Interviewer: What is the target, and where is the site?

Designer: It is a CFEM domain-containing extracellular membrane protein from Zymoseptoria tritici. The site is mostly loops, with a few strand and helix residues.

Interviewer: The target sequence is: MKLAALFVLAAAGAALADKAGYYCAGLTGPQFDGICAQLKQQKSSRTSGVCCPYAGHLVELRKACENAKSDESTSLHPIPPTEDSGCD

The starting binder, a nanobody, is: QVQLQESGGGLVQPGGSLRLSCAASGSIRYILRNGWYRQAPGKQREQVATIDYAGTTNYADSVKGRFTISRDNAKNTVYLQMNSLKPEDTAVYYCNAVVITYSRHVEHSWGQGTQVTVSS

A model of the two together, with the target as the first chain:
């Protein structure tokens, strides 16, 4: 009886999902990394200037990016879903 | 680490056309976003047109239908086709790029600007 080898369902789905990564157009990498840390969101493990918001925190991150400079336009944008996001 | 070079500015009559170019070079892993901005004397710099990595474009209301942003990814070059030019379009035009560098950081880079003058 060799059916015990079919118990593999739990490992495949969880390891492939990354959080979405975002940058703030108009801010330097250190400036946006600072905002990311201040809001206690995850900074990218691979790319400086990329923030990985936890579920439910994207609106807060967007507002912080958009309000970061009073006299210049700044805006939040996703990065391509690649390994460069570093939001795993 | 990333250098941008604008070209294509000049003097043109109202109703005329110009095509601006912006070539990017240096430590570019890939480009997240390109933009054209302009600054007239005594005014703040304003966004004119942007194009992101997916090809999504945005335009200032004052230029919609007259200006077209485009990109040649093989040459890392972004263009601004400016048609039906008006005296109000007179400004220094700057290109901008947001890139991920080979050292894996987001870098914002600006060109030195090119003058566009629309006058009779």
């Amino acid at each position: 009886m060799k059916l015990a080898a079919l118990f593999v369902l739990a490992a495949a789905g969880a390891a492939l999902a990354d959080k979405a990564g975002y940058y703030c157009a108009g801010l330097t990498g250190p400036q946006f990394d600072g905002i990311c840390a201040q809001l206690k969101q995850q900074k990218s493990s691979r790319t400086s200037g990329v923030c990985c918001p936890y579920a439910g925190h994207l609106v807060e991150l967007r507002k912080a990016c958009e309000n970061a400079k009073s006299d210049e336009s700044t805006s939040l944008h996703p990065i391509p879903p690649t390994e460069d996001s570093g939001c795993d | 680490q990333v250098q941008l070079q604008e070209s294509g500015g000049g003097l043109v009559q109202p109703g005329g056309s110009l095509r601006l170019s912006c070539a990017a070079s240096g430590s570019i892993r890939y480009i997240l976003r390109n933009g054209w901005y302009r600054q007239a004397p005594g005014k703040q710099r304003e966004q004119v047109a942007t194009i992101d990595y997916a090809g999504t474009t945005n335009y200032a209301d004052s230029v919609k239908g007259r200006f077209t942003i485009s990109r040649d990814n093989a040459k890392n070059t972004v263009y601004l086709q400016m048609n039906s030019l008006k005296p109000e379009d007179t400004a220094v035009y700057y290109c901008n790029a947001v890139v991920i560098t080979y050292s894996r950081h987001v870098e914002h880079s600006w060109g030195q600007g090119t003058q566009v003058t629309v006058s009779s």

Designer: Numbering runs sequentially along each chain, without an antibody scheme. Replacements are in the binder, and the residues they touch are the target's. All structures and binding changes here are computed, not measured.

Interviewer: Take Y30S, L32Q, R33K and H108R. The binder's Tyr30 touches target Pro80; Leu32 touches Tyr23, Ile79 and Pro80; Arg33 touches His77; His108 meets Ala25, Gly26 and Leu27. Tell me what this does to predicted affinity.

Designer: Lowers it sharply, with no reliable pose. Losing nonpolar packing around Pro80 may contribute.

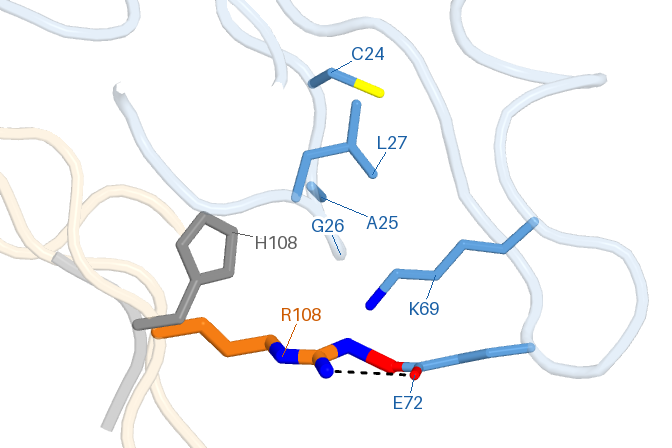
H108R near target Gly26 and Leu27, with the old side chain gray, the new orange and the target blue. These views use one predicted model apiece and draw its polar contacts as dashes; the description keeps to bonds found in a majority of the models.

Interviewer: Next come L32F, I100L, H105Q and H108K. Ile100 rests on target Thr47, and His105 on Ser48. Do they render the binder less effective?

Designer: Yes, far less in the prediction. Its placement becomes uncertain, and no single replacement can be blamed.

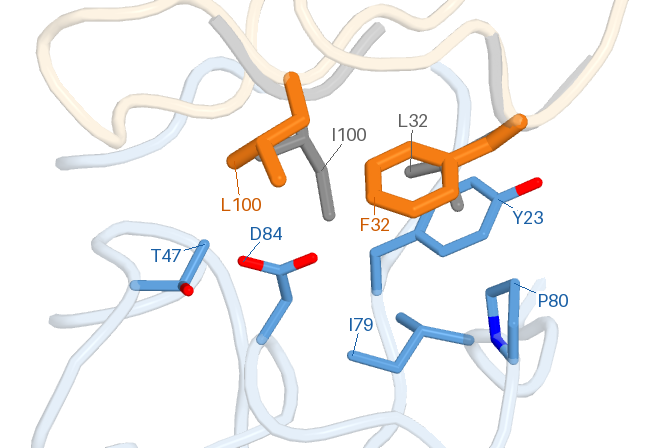
L32F and I100L overlaid on the baseline pose, near target Tyr23 and Thr47.

Interviewer: Y30F, L32Y, Y53Q and I100M change Ile100 and all three binder residues touching Pro80. Up, down or flat?

Designer: Predicted binding goes far down, without a dependable pose. That proline may need closely fitted neighbors.

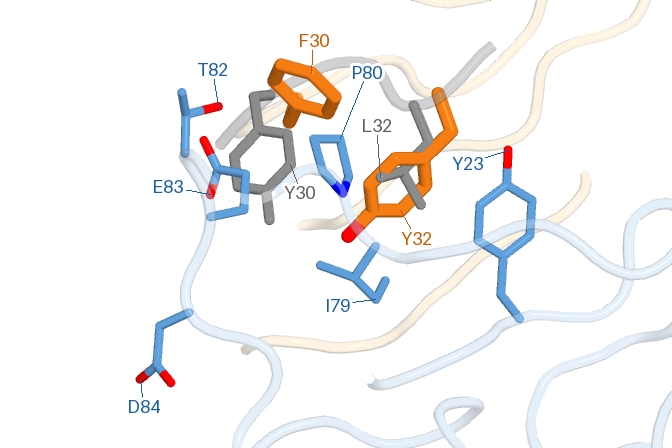
L32Y and Y30F near target Tyr23, Ile79 and Pro80.

Interviewer: Consider Y30T, V98A, I100M and R104Q. Val98 touches target Tyr23. Arg104 lies near Arg46, hydrogen-bonds to Ser48 through the backbone and salt-bridges Asp84. Does this mutant strengthen binding?

Designer: No, modelled binding is much weaker and the pose unresolved. Smaller side chains and a lost positive charge could both matter.

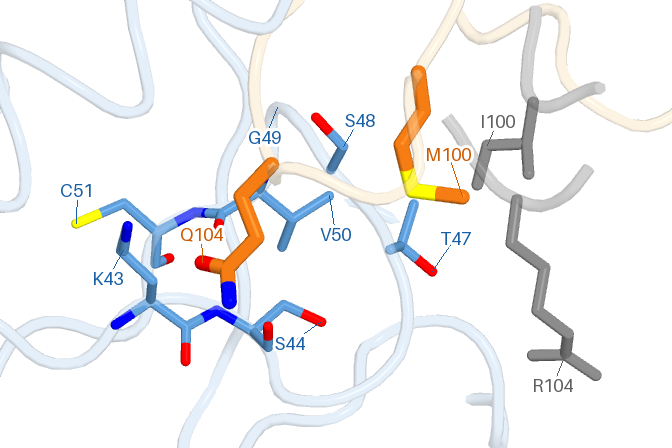
R104Q and I100M overlaid on the baseline pose, near target Thr47 and Ser48.

Interviewer: What about R29P, L32I, R104Y and H108R? Arg29 forms salt bridges with target Glu83 and Asp84. A stronger or weaker candidate?

Designer: Much weaker, by prediction, with no trustworthy pose. Both arginines facing that acidic pair are gone, a plausible cause.

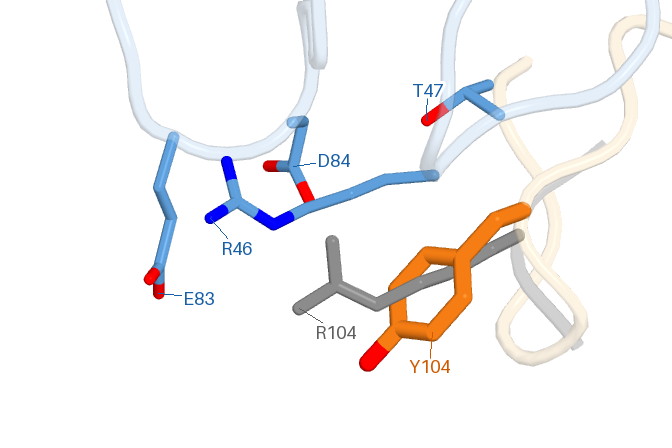
R104Y overlaid on the baseline pose, near target Arg46 and Asp84.

Interviewer: Pair L32Y with V106I. Val106 touches target Gly49 and shares a backbone hydrogen bond with Ser48. What happens to affinity?

Designer: Its predicted value falls steeply, and no clear pose emerges. Both side chains grow, so crowding is possible.

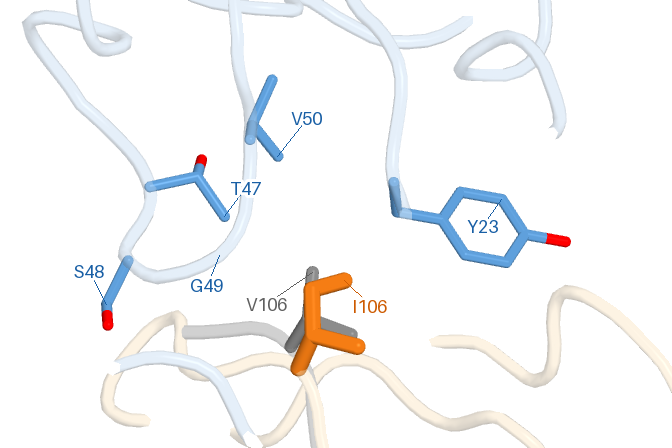
V106I near target Ser48 and Gly49.

Interviewer: R29L alone replaces an arginine paired with Glu83 and Asp84. Is the binder less effective?

Designer: Yes, it is predicted to be. Leu29 makes no lasting contact, presumably because an uncharged, nonpolar side chain offers carboxylates little.

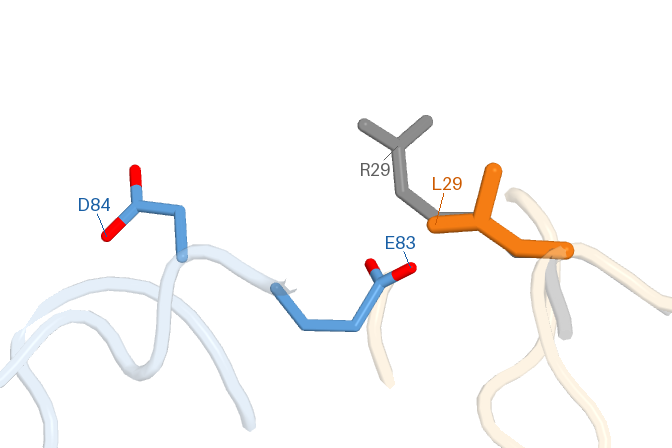
R29L near target Glu83 and Asp84.

Interviewer: V98I changes the valine against target Tyr23. Up, down or flat?

Designer: Up, in the model. Ile98 keeps Tyr23 and also reaches Ala25, so its extra carbon probably improves nonpolar packing. This becomes the baseline.

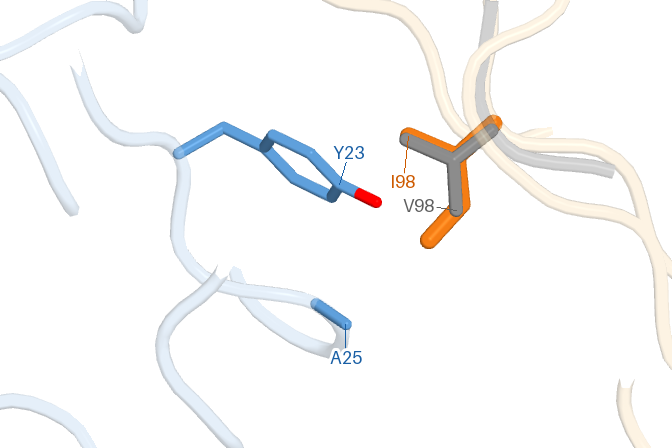
V98I near target Tyr23 and Ala25.

Interviewer: On that baseline, take L32Y and Y53T. Leu32 still meets target Tyr23, Ile79 and Pro80, while Tyr53 covers Pro80 and Pro81. Does binding strengthen?

Designer: No, it is expected to weaken greatly, and the pose is uncertain. Aromatic rings stack well on proline, which threonine cannot imitate, though Tyr32 may also be responsible.

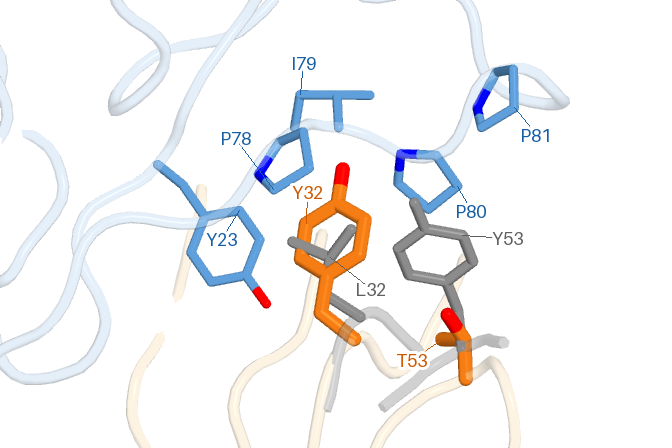
L32Y and Y53T near target Tyr23, Pro80 and Pro81.

Interviewer: L32F, Y53I, R104H and V106L alter that same pair, plus both backbone partners of target Ser48. Stronger or weaker?

Designer: Far weaker, the prediction suggests, with no settled pose. Disturbing two contact patches together may be too much.

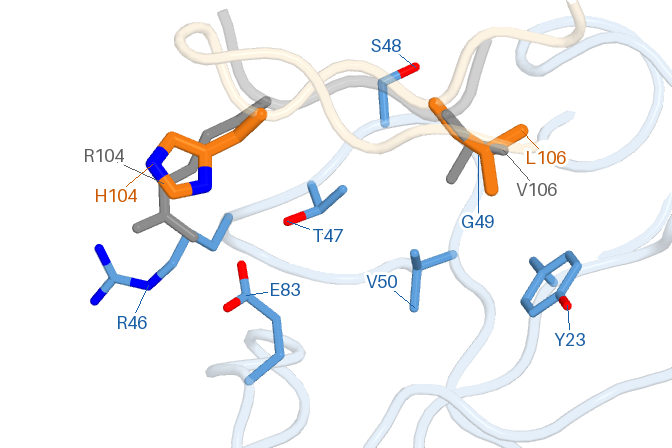
R104H and V106L overlaid on the baseline pose, near target Arg46, Ser48 and Gly49.

Interviewer: Now Y30K, I98V, H105S and E107D. Tyr30 touches target Pro80, Ile98 touches Tyr23 and Ala25, His105 touches Ser48, and Glu107 has no steady partner. Tell me the effect on affinity.

Designer: They raise it, as computed, making a new baseline. Lys30 hydrogen-bonds to target Thr82 and salt-bridges Asp84, and the restored Val98 holds both Tyr23 and Ala25. Ser105 and Asp107 only graze the target. The binder's Val106 gains a backbone hydrogen bond to Gly29, and His108 packs against Leu27. Another positive charge plausibly suits the acidic patch, but the credit cannot be divided.

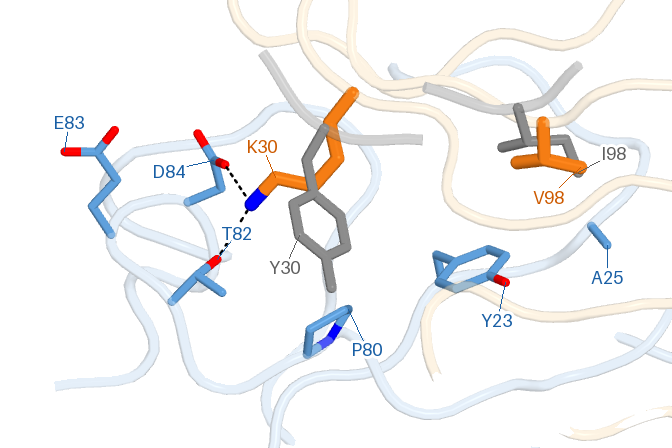
Y30K and I98V near target Tyr23, Ala25, Thr82 and Asp84.

Interviewer: With N34D and H108Y, Asn34 has no steady contact, while His108 lies on target Gly26 and Leu27. Is this mutant less effective?

Designer: No, it is predicted to be more effective, and becomes the baseline. Tyr108 keeps those contacts, adds Thr28 and hydrogen-bonds to Lys69. A larger ring with a hydroxyl seems suited to that loop. Asp34 has no steady contact either, though it could help indirectly.

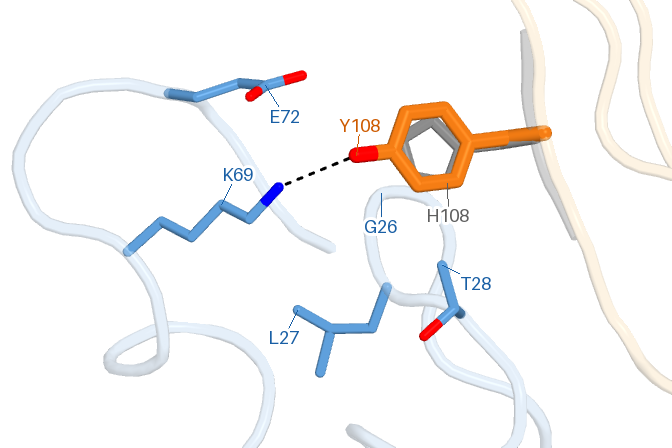
H108Y near target Gly26, Leu27, Thr28 and Lys69.

Interviewer: Take L32N, Y53L, R104K and D107T. Leu32 touches target Tyr23 and Pro80, Tyr53 touches Pro80, Arg104 engages Ser48 and Asp84, and Asp107 brushes Thr28. Up, down or flat?

Designer: Far down in the prediction, without a credible pose. Lysine preserves the charge, so altered shape or lost packing may explain it.

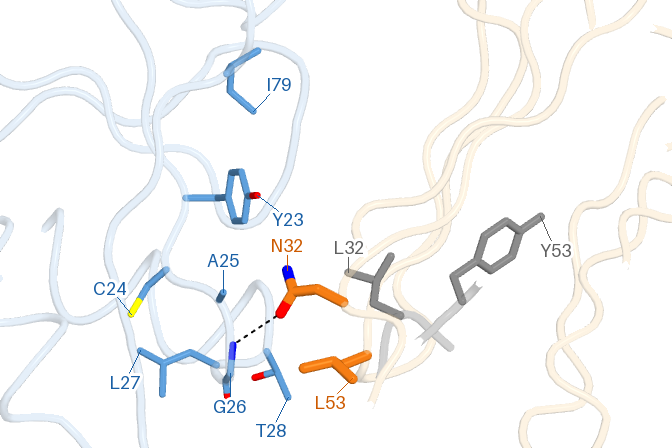
L32N and Y53L, with target Tyr23, Leu27 and Ile79 drawn.

Interviewer: Arg33 now both touches and hydrogen-bonds to target His77. Does R33H strengthen binding?

Designer: No, predicted binding weakens. His33 keeps the packing but loses the hydrogen bond, probably for lack of reach. A new backbone hydrogen bond from the binder's Leu32 to Tyr23 does not appear to compensate.

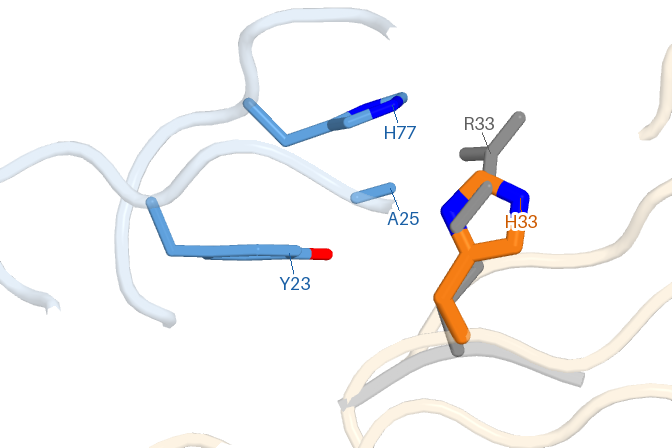
R33H near target Tyr23 and His77.

Interviewer: For I100T and S105P, Ile100 sits against target Thr47 and Asp84, and Ser105 skims Gly29, Pro30, Thr47 and Ser48. A stronger or weaker candidate?

Designer: A much weaker one in the model, which cannot place it reliably. Threonine offers less nonpolar surface, and proline might distort the backbone between the binder's Arg104 and Val106, both bonded to Ser48.

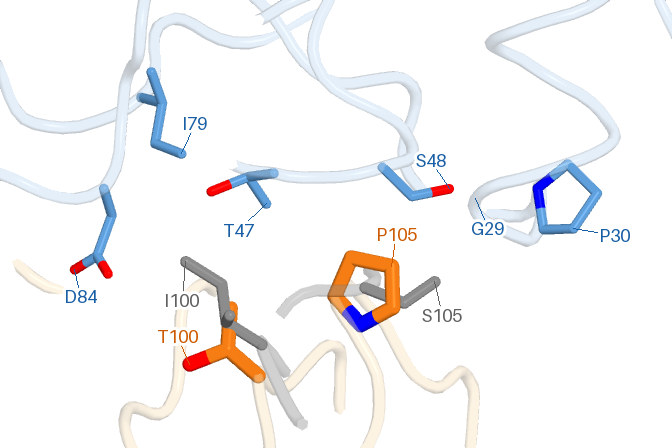
S105P and I100T overlaid on the baseline pose, near target Thr47, Ser48 and Asp84.

Interviewer: R29L, K30R, R33K and R104S change the three binder residues salt-bridging Asp84 and the arginine at His77. What do they do to affinity?

Designer: They lower it greatly, by prediction, leaving the pose undetermined. R29L is already unfavorable alone, and removing Arg104's charge may compound that.

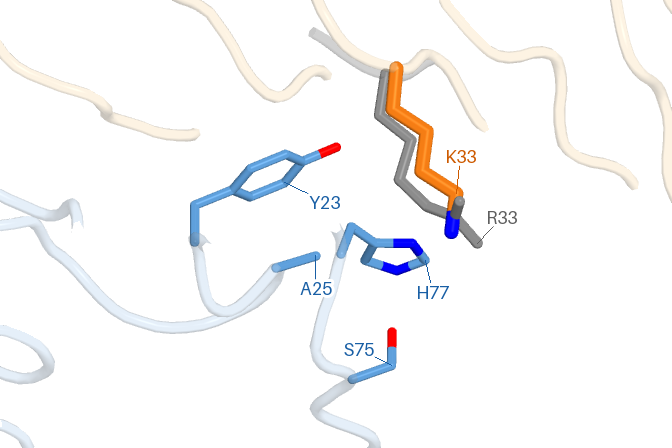
R33K near target Tyr23 and His77.

Interviewer: Which design comes out best overall?

Designer: The baseline carrying Y30K, N34D, H105S, E107D and H108Y, with position 98 back to valine. It is predicted to bind far better than the start, with a confidently modelled interface. Its sequence is: QVQLQESGGGLVQPGGSLRLSCAASGSIRKILRDGWYRQAPGKQREQVATIDYAGTTNYADSVKGRFTISRDNAKNTVYLQMNSLKPEDTAVYYCNAVVITYSRSVDYSWGQGTQVTVSS

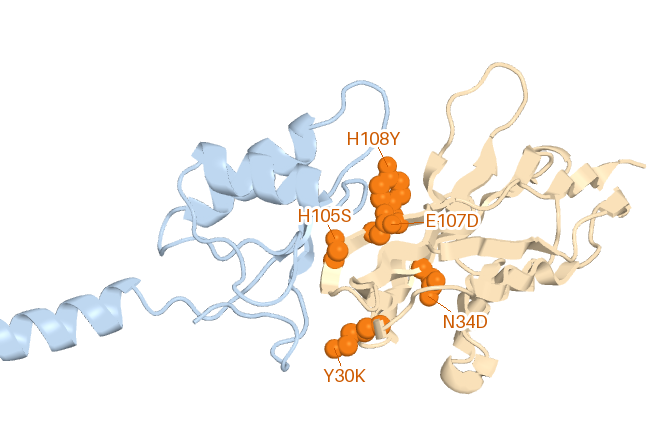
The final complex, target pale blue and binder pale orange, with side chains differing from the start as orange spheres.

Interviewer: What does this target want from a binder?

Designer: The predictions favor positive side chains at binder positions 29, 30 and 104, facing target Glu83 and Asp84, and a long hydrogen-bonding arginine at 33 for His77. They favor Leu32 and Tyr53 around target Pro80, valine or isoleucine at 98 against Tyr23 and Ala25, and Ile100 on Thr47. The binder's Arg104 and Val106 hold Ser48 through backbone bonds, and tyrosine at 108 spans the Gly26 to Thr28 loop and reaches Lys69.

They disfavor leucine at 29 and histidine at 33, each seen alone. Every mutant replacing Leu32, Tyr53, Ile100, Arg104 or Val106 is predicted to bind far worse, but always alongside other replacements, so keeping each of those is a precaution.